Our target is TerB, a tellurite resistance protein from Clostridium, or possibly one domain of it. The site we are looking at spans several helices and their neighbouring loops, where acidic side chains mix with hydrophobic ones.

Here is the target sequence: MFLKELNKEQGLAFINLVTEFALADENIKKEEEDLIRTYMKELDLEEEELGNLSYEESIKTIKNSSEKVKNIVYFELVRIGLVDEDYDIEEVDFLEKISKDLNISRAKKIQVANCFYNFSEKDGEAKLEEMAKDIIG

And here is our starting binder, a nanobody: EVQLVESGGGLVQPGGSLTLSCAASGFNFSNAGMAWYRQAPGKKRELVAGVLQSGMANYMDSVKGRFTISRDNAKNSVYLQMNSLRAEDTAVYYCAARTVLRESTTYWGQGTLVTVSS

Folding the sequences together gives this model.
């Protein structure tokens, strides 16, 4: 998982964004909740620490971070949107808003989309990380 | 205990306006997605509008351009401004709160009746 490269402030911002992303869809999936709990474990965050950041503060934190951190955040947001194989329209709209606010280039968005298009769940986590390594930087 | 208390419902003529309000307590409001649902007699409950902490909102097609959802995180309140009301908007309107990490659940208010009649 690439999230280990985030510091605590970046981790809180990321979790705030991913929670908002999951809430954009009317039907929150168990798989999304499970993935968010995995993210929190990797970031060493507790639920009591959540909800203290605004969307704007979260975006500012990530936008002012390195290109690598921005790419990690974008990659993992796309990942959670694909946990049940399809995006809802609301999740697509929210992802587009985030990508614009973080200034993620069109080329990077295409690279990430292609990574997940070519990835099979049967390939496992290590394969996904290998495929994504050059994209993240 | 989680409480969602709706107000602002009533009788209005077609083309009129109403503002619904919902006061929330007993949970971390800023961690929740807020929404308005409605249920007309003999119909299933349907999502009218939702709003996230960020202020990003979504609407069912039939209310787009007429209804506006908003929230005030400092007052733990959510609002539905309803303009250009039609008879088909007649329903009991429910405030709802959704969470992700605390047993992905929906909390419901008691509802407020909106009647649009000539």
């Amino acid at each position: 998982m690439f999230l280990k490269e985030l510091n605590k402030e970046q981790g809180l911002a990321f979790i705030n964004l991913v929670t908002e992303f999951a809430l954009a869809d009317e039907n929150i999936k168990k798989e999304e909740e499970d993935l968010i709990r995995t993210y929190m474990k990797e970031l060493d965050l507790e639920e009591e620490e959540l909800g203290n950041l605004s969307y704007e503060e979260s975006i500012k934190t990530i936008k002012n971070s390195s290109e690598k951190v921005k790419n990690i955040v974008y990659f993992e947001l796309v990942r959670i949107g694909l946990v049940d194989e399809d995006y809802d329209i609301e999740e697509v709209d929210f992802l587009e808003k985030i990508s614009k606010d973080l200034n993620i280039s069109r080329a990077k968005k295409i690279q990430v989309a292609n990574c997940f298009y070519n990835f099979s769940e049967k390939d496992g986590e290590a394969k996904l990380e290998e495929m994504a390594k050059d994209i993240i930087g | 205990e989680v409480q969602l208390v709706e107000s602002g419902g009533g009788l209005v003529q077609p083309g009129g306006s109403l503002t619904l309000s919902c006061a929330a307590s007993g949970f971390n409001f800023s961690n929740a997605g807020m929404a308005w649902y409605r249920q007309a007699p003999g119909k299933k409950r349907e999502l009218v509008a939702g709003v996230l902490q960020s202020g990003m909102a979504n609407y069912m097609d039939s209310v787009k351009g007429r209804f506006t959802i908003s929230r005030d995180n400092a007052k733990n309140s959510v609002y539905l401004q309803m303009n250009s009301l039609r008879a088909e908007d007649t329903a009991v309107y429910y405030c709802a709160a959704r969470t992700v990490l605390r047993e992905s659940t929906t909390y419901w208010g008691q509802g407020t009746l909106v009647t649009v009649s000539s």

Every structure you will meet is a computer model, and every outcome is predicted from those models rather than measured. Numbering runs sequentially along each chain, not by an antibody scheme. Each round alters the best design so far, mostly in its binding loops, CDR1 to CDR3, and only improvements carry forward.

## Round 1

We begin with phenylalanine in place of Gly33, serine in place of Arg98, lysine in place of Leu101 and phenylalanine in place of Ser104. In CDR3, Arg98 hydrogen-bonds to the target's backbone and Leu101 rests against its Ile36, Arg37, Met40 and Glu47; the other two make little contact.

This variant is expected to be a much weaker binder, and it has no reliable modelled position. Losing those CDR3 contacts could explain that, though we cannot single out one replacement.

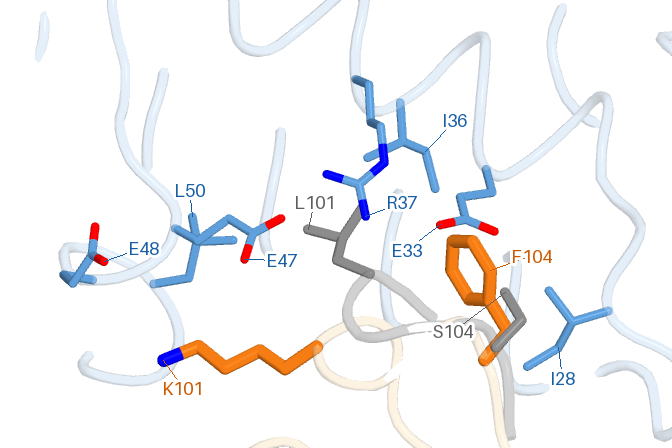
Lysine in place of Leu101 and phenylalanine in place of Ser104, overlaid on the earlier pose, with old side chains gray, new ones orange and target residues, including Ile36 and Arg37, blue. Dashes in these pictures mark polar contacts in a single prediction; the text goes by what most predictions agree on, which may be fewer bonds.

## Round 2

Now take valine in place of Thr99, a CDR3 residue that grazes the target's Leu23 and Ile28.

We expect an about equally strong binder, so the starting design stays. Valine makes no lasting target contact, which probably explains the indifference.

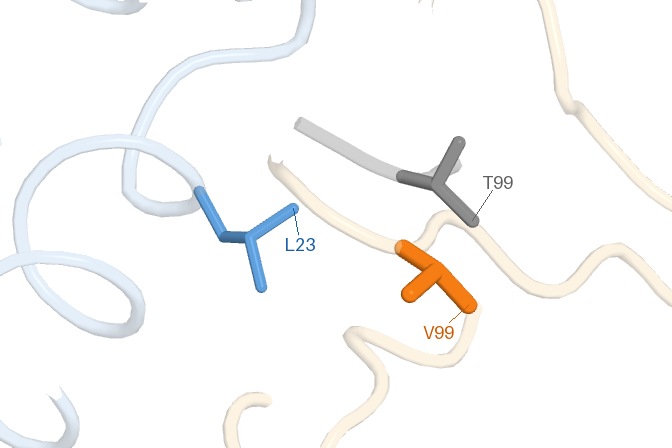
Valine in place of Thr99, near the target's Leu23.

## Round 3

In CDR1, we have tyrosine in place of Ser30, which only brushes the target's Gly51.

The result is expected to be a stronger binder, and Tyr30 carries forward. It lies against the target's Asn52 and Ser54, so the ring plausibly covers loop surface that serine cannot reach.

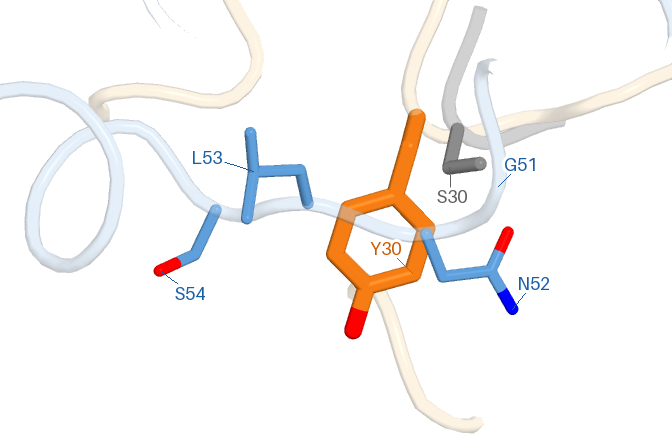
Tyrosine in place of Ser30, beside the target's Gly51 to Ser54.

## Round 4

Next come histidine in place of Asn31, tyrosine in place of Gln53, aspartate in place of Asn58 and alanine in place of Val100. Both asparagines make only light contact. Gln53, in CDR2, hydrogen-bonds to the target's Asn16, Glu20, Leu53 and Tyr55, while Val100 meets its Leu23, Ile28 and Glu33.

A much weaker binder is expected, with no convincing placement. Disrupting the glutamine's hydrogen bonds is one possible cause among several.

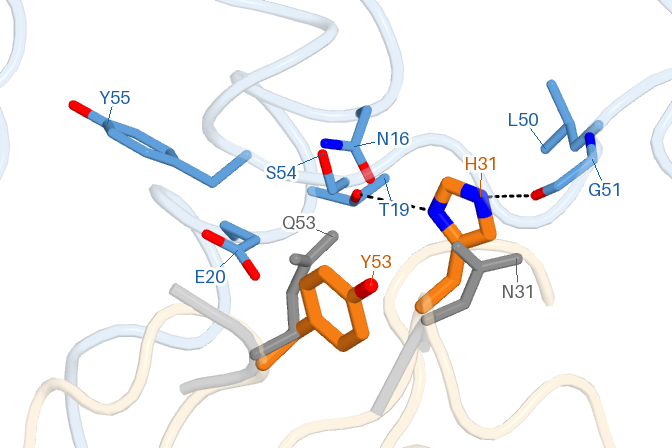
Tyrosine in place of Gln53 and histidine in place of Asn31, near the target's Asn16, Thr19 and Glu20.

## Round 5

Consider tryptophan in place of Arg98, which hydrogen-bonds to the target's backbone at Leu23 and Asp25.

This one is expected to be a weaker binder. Tryptophan keeps the Leu23 bond and leans on the target's Glu26 and Ile28, but the Asp25 bond goes, as does the bond from binder Gln53 to target Asn16. Perhaps a rigid ring suits this acidic loop less than a flexible polar chain does.

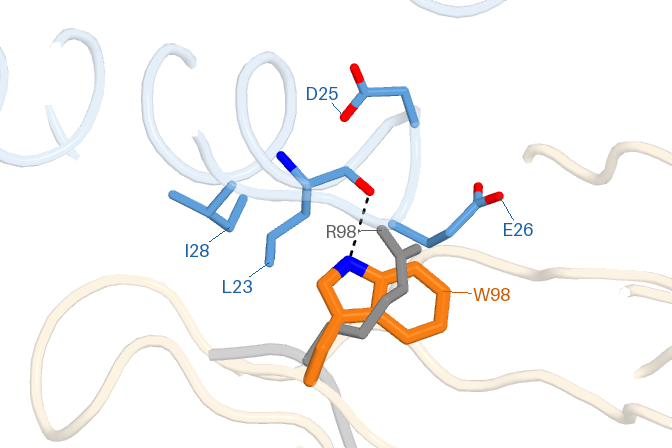
Tryptophan in place of Arg98, with the target's Leu23, Asp25, Glu26 and Ile28.

## Round 6

What about threonine in place of Leu52? This CDR2 leucine nestles among the target's Glu20, Leu23, Ala24 and Phe94.

We expect a much weaker binder, and no dependable complex emerges. Threonine is probably too short and polar for this largely hydrophobic patch.

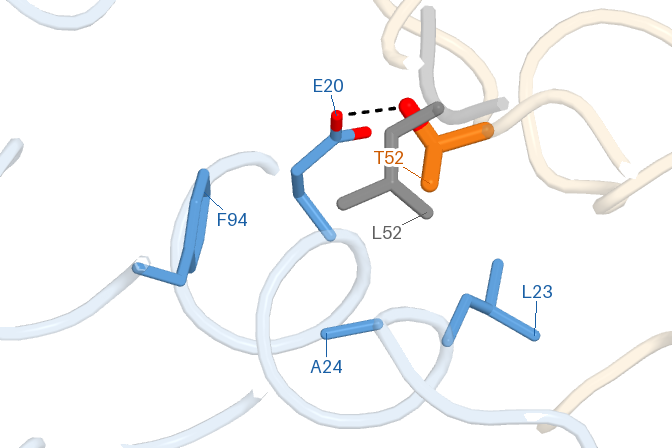
Threonine in place of Leu52, with the target's Glu20, Leu23, Ala24 and Phe94.

## Round 7

Nearby, we have tyrosine in place of the binder's Ser54, which touches the target's Tyr55 and bonds through its own backbone to the target's Glu20.

The variant is expected to be a much weaker binder. Its placement is uncertain, but a bulky ring may simply not fit where the loop approaches so closely.

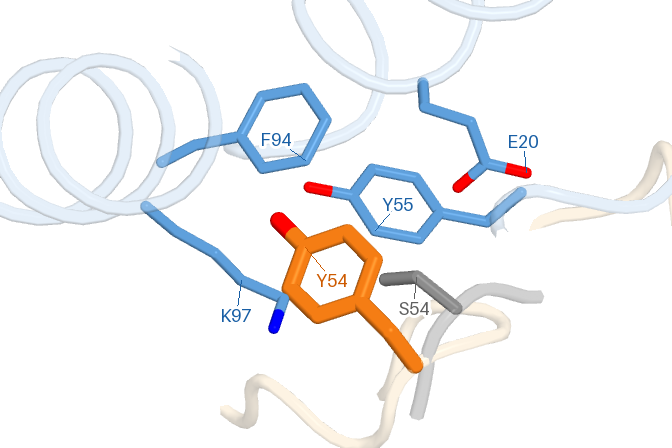
Tyrosine in place of Ser54, near the target's Glu20, Tyr55 and Phe94.

## Round 8

This round combines leucine in place of Asn28, arginine in place of Asn31, valine in place of Thr99 and asparagine in place of Thr105. Asn28 hydrogen-bonds to the backbone of the target's Gly51; the others skim the surface.

The combination is expected to be a stronger binder, and all four carry forward. Leu28 lies against the target's Gly51 and Asn52, Arg31 bonds to its Thr19 and touches its Leu50, and Asn105 meets its Ile28 and bonds to its Glu33. Val99 remains peripheral. Firming up glancing contacts probably helps, but we cannot divide the credit.

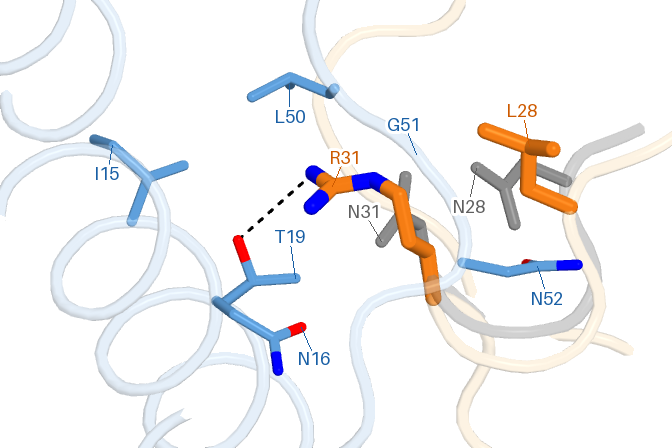
Arginine in place of Asn31 and leucine in place of Asn28, near the target's Thr19, Leu50, Gly51 and Asn52.

## Round 9

Now we have leucine in place of Arg31, tyrosine in place of Ala32, glutamine in place of Leu52 and asparagine in place of Gln53. Arg31 bonds to the target's Thr19, Ala32 grazes its Leu23, and the CDR2 pair grips the surface around its Glu20.

Expect a much weaker binder, without a trustworthy pose. A polar residue at binder position 52 may be enough to cause this, as round 6 suggests.

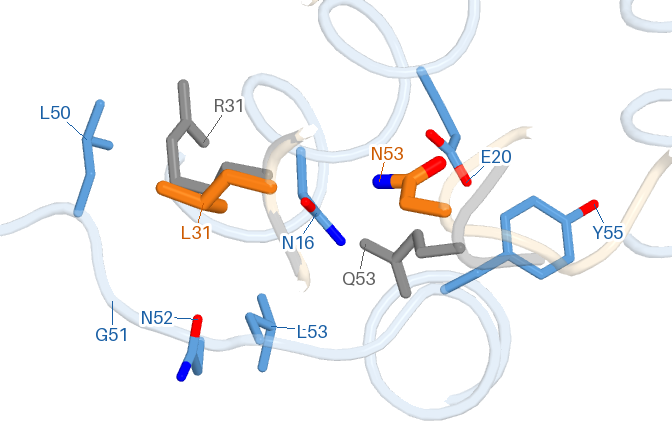
Leucine in place of Arg31 and asparagine in place of Gln53, overlaid on the earlier pose near the target's Asn16, Glu20 and Leu50.

## Round 10

Here are leucine in place of Arg31, asparagine in place of Arg98, glycine in place of Val100 and tryptophan in place of Arg102. Arg31 and Val100 both contact the target's Thr19, Arg98 bonds to its backbone around Asp25, and Arg102 brushes its Glu33 and Arg37.

This is expected to be a much weaker binder, and its position is unresolved. Lost hydrogen bonds and a floppier CDR3 could both contribute.

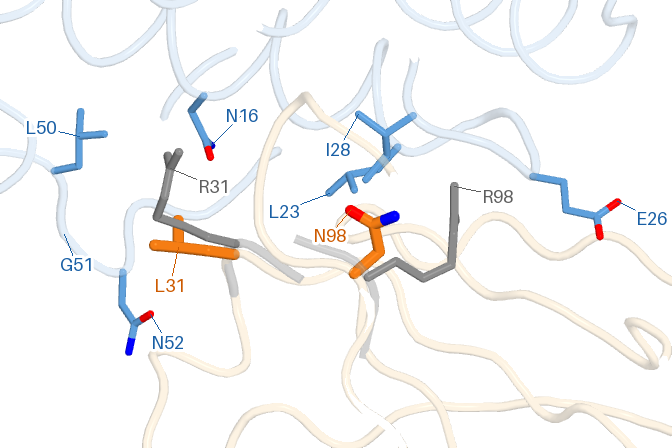
Leucine in place of Arg31 and asparagine in place of Arg98, overlaid on the earlier pose near the target's Leu23, Glu26 and Leu50.

## Round 11

Take tyrosine in place of Leu28, isoleucine in place of Phe29, aspartate in place of Ser54 and glycine in place of Leu101. The first two sit by the target's Asn52, the serine by its Glu20, and Leu101 against its Ile36 and Arg37.

The expectation is a much weaker binder, with no credible complex. Aspartate might repel the target's Glu20, and glycine gives up hydrophobic contact, though the effects are entangled.

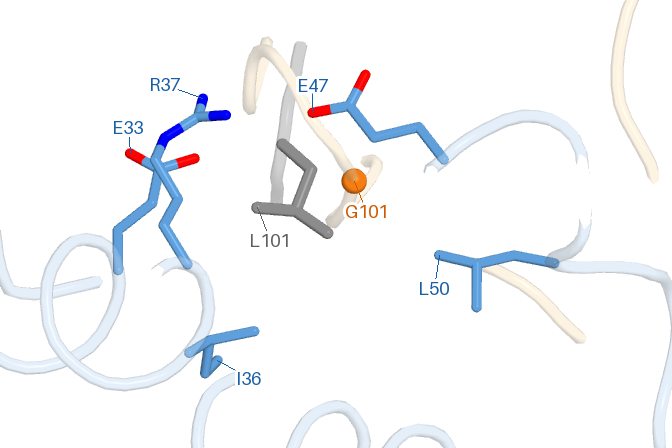
Glycine in place of Leu101, overlaid on the earlier pose near the target's Ile36 and Arg37.

## Round 12

Next is glutamine in place of Arg98, which currently bonds to the target's backbone at Leu23, Asp25 and Glu26.

It is expected to be about as strong a binder, so arginine stays. Glutamine loses those bonds but rests on the target's Leu23 and Ile28, while binder Ser104 gains a bond to target Glu33. Apparently, positive charge is not essential here.

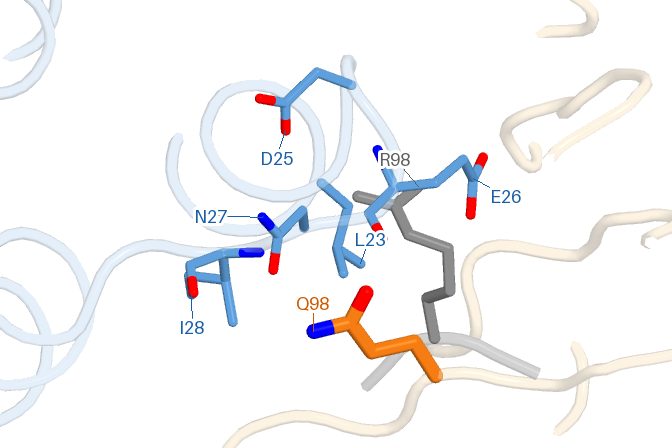
Glutamine in place of Arg98, with the target's Leu23, Glu26 and Ile28.

## Round 13

Back in CDR1, we have arginine in place of Gly33, which scarcely reaches the target's Leu23.

We expect a stronger binder, and this becomes the best design so far. Arg33 lies against that leucine and hydrogen-bonds to its backbone. Meanwhile, binder Arg98 gives up its bonds to the target's Leu23 and Asp25 and forms a salt bridge with its Glu33. The long side chain probably fills unused space, with a charge suited to the acidic surroundings.

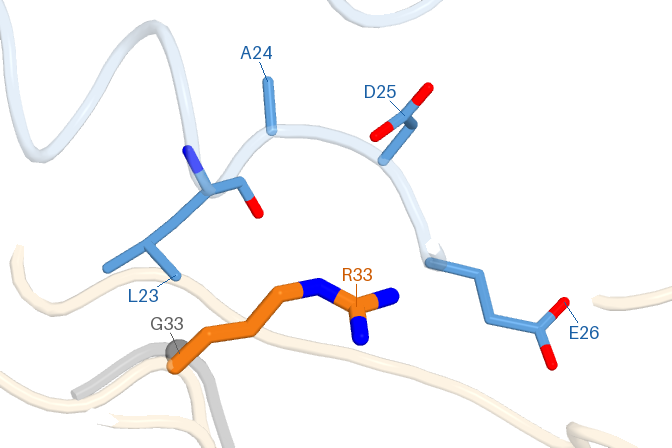
Arginine in place of Gly33, beside the target's Leu23 to Glu26.

## Round 14

Now consider serine in place of Leu101, which sits among the target's Ile36, Arg37, Met40 and Leu50.

This variant is expected to be a much weaker binder. Serine manages only a glancing contact with the target's Glu47, presumably leaving the hydrophobic patch uncovered. The same loss may have contributed in rounds 1 and 11.

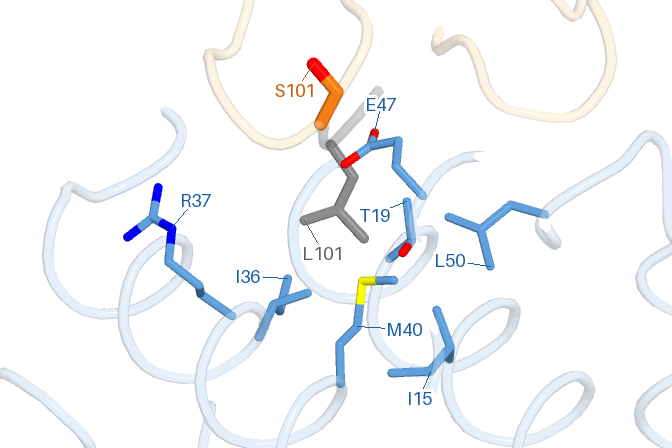
Serine in place of Leu101, with the target's Ile36, Met40, Glu47 and Leu50.

## Round 15

Tyrosine in place of Phe29 adds a hydroxyl to a CDR1 residue that just brushes the target's Asn52.

A weaker binder is expected. Tyrosine makes no sustained target contact, and its neighbours Leu28 and Tyr30 lose contacts around the target's Asn52. That suggests the phenylalanine helps to shape CDR1.

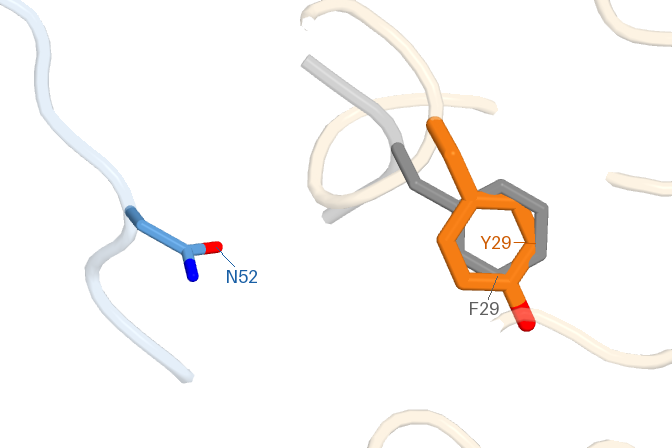
Tyrosine in place of Phe29, near the target's Asn52.

## Round 16

Next door, we have tyrosine in place of Leu28, which rests on the target's Gly51 and Asn52.

The result is expected to be a much weaker binder. Tyrosine touches the same residues, so local contacts do not explain the drop. Elsewhere, the binder's Arg31 loses its hydrogen bond and Arg98 its salt bridge, hinting at a wider shift.

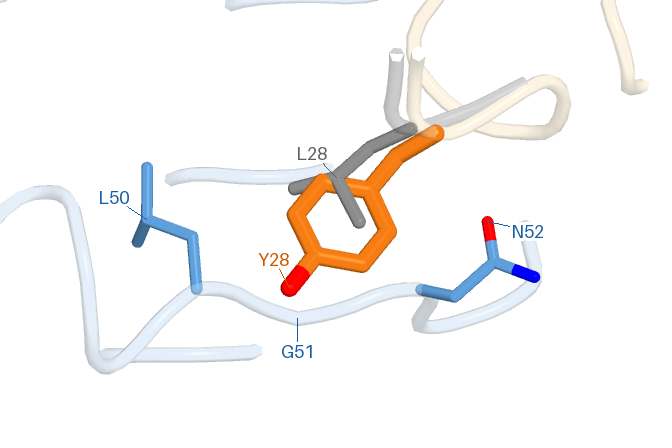
Tyrosine in place of Leu28, with the target's Leu50, Gly51 and Asn52.

## What this target wants

The overall best design comes from round 13 and is expected to be a much stronger binder than the start. It carries Leu28, Tyr30, Arg31, Arg33, Val99 and Asn105.

Here is its sequence: EVQLVESGGGLVQPGGSLTLSCAASGFLFYRARMAWYRQAPGKKRELVAGVLQSGMANYMDSVKGRFTISRDNAKNSVYLQMNSLRAEDTAVYYCAARVVLRESNTYWGQGTLVTVSS

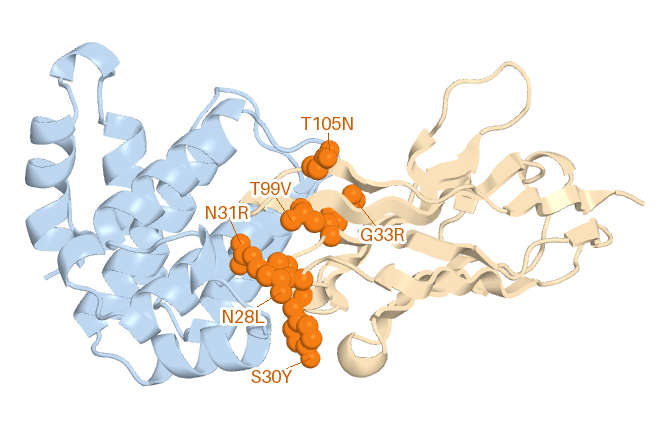
The whole final complex, with the target pale blue, the binder pale orange and side chains that differ from the start as orange spheres.

So what do the predictions favor? First, two hydrophobic anchors: binder Leu52 against the target's Leu23, Ala24 and Phe94, and binder Leu101 against its Ile36, Met40 and Leu50. In CDR2, they also favor a small residue at position 54, close to the target's Glu20. The binder's Gln53 supplies hydrogen bonds alongside it, although it is never tested alone.

In CDR1, they favor reach: tyrosine at 30 against the target's Asn52 and Ser54, and arginine at 33 against its Leu23. The binder's Leu28, Arg31 and Asn105 are supported as part of a group. At binder position 98, a long, flexible polar chain serves, whether arginine or glutamine.

And they argue against small polar residues at either anchor, tryptophan at binder position 98, and tyrosine at binder positions 28, 29 or 54.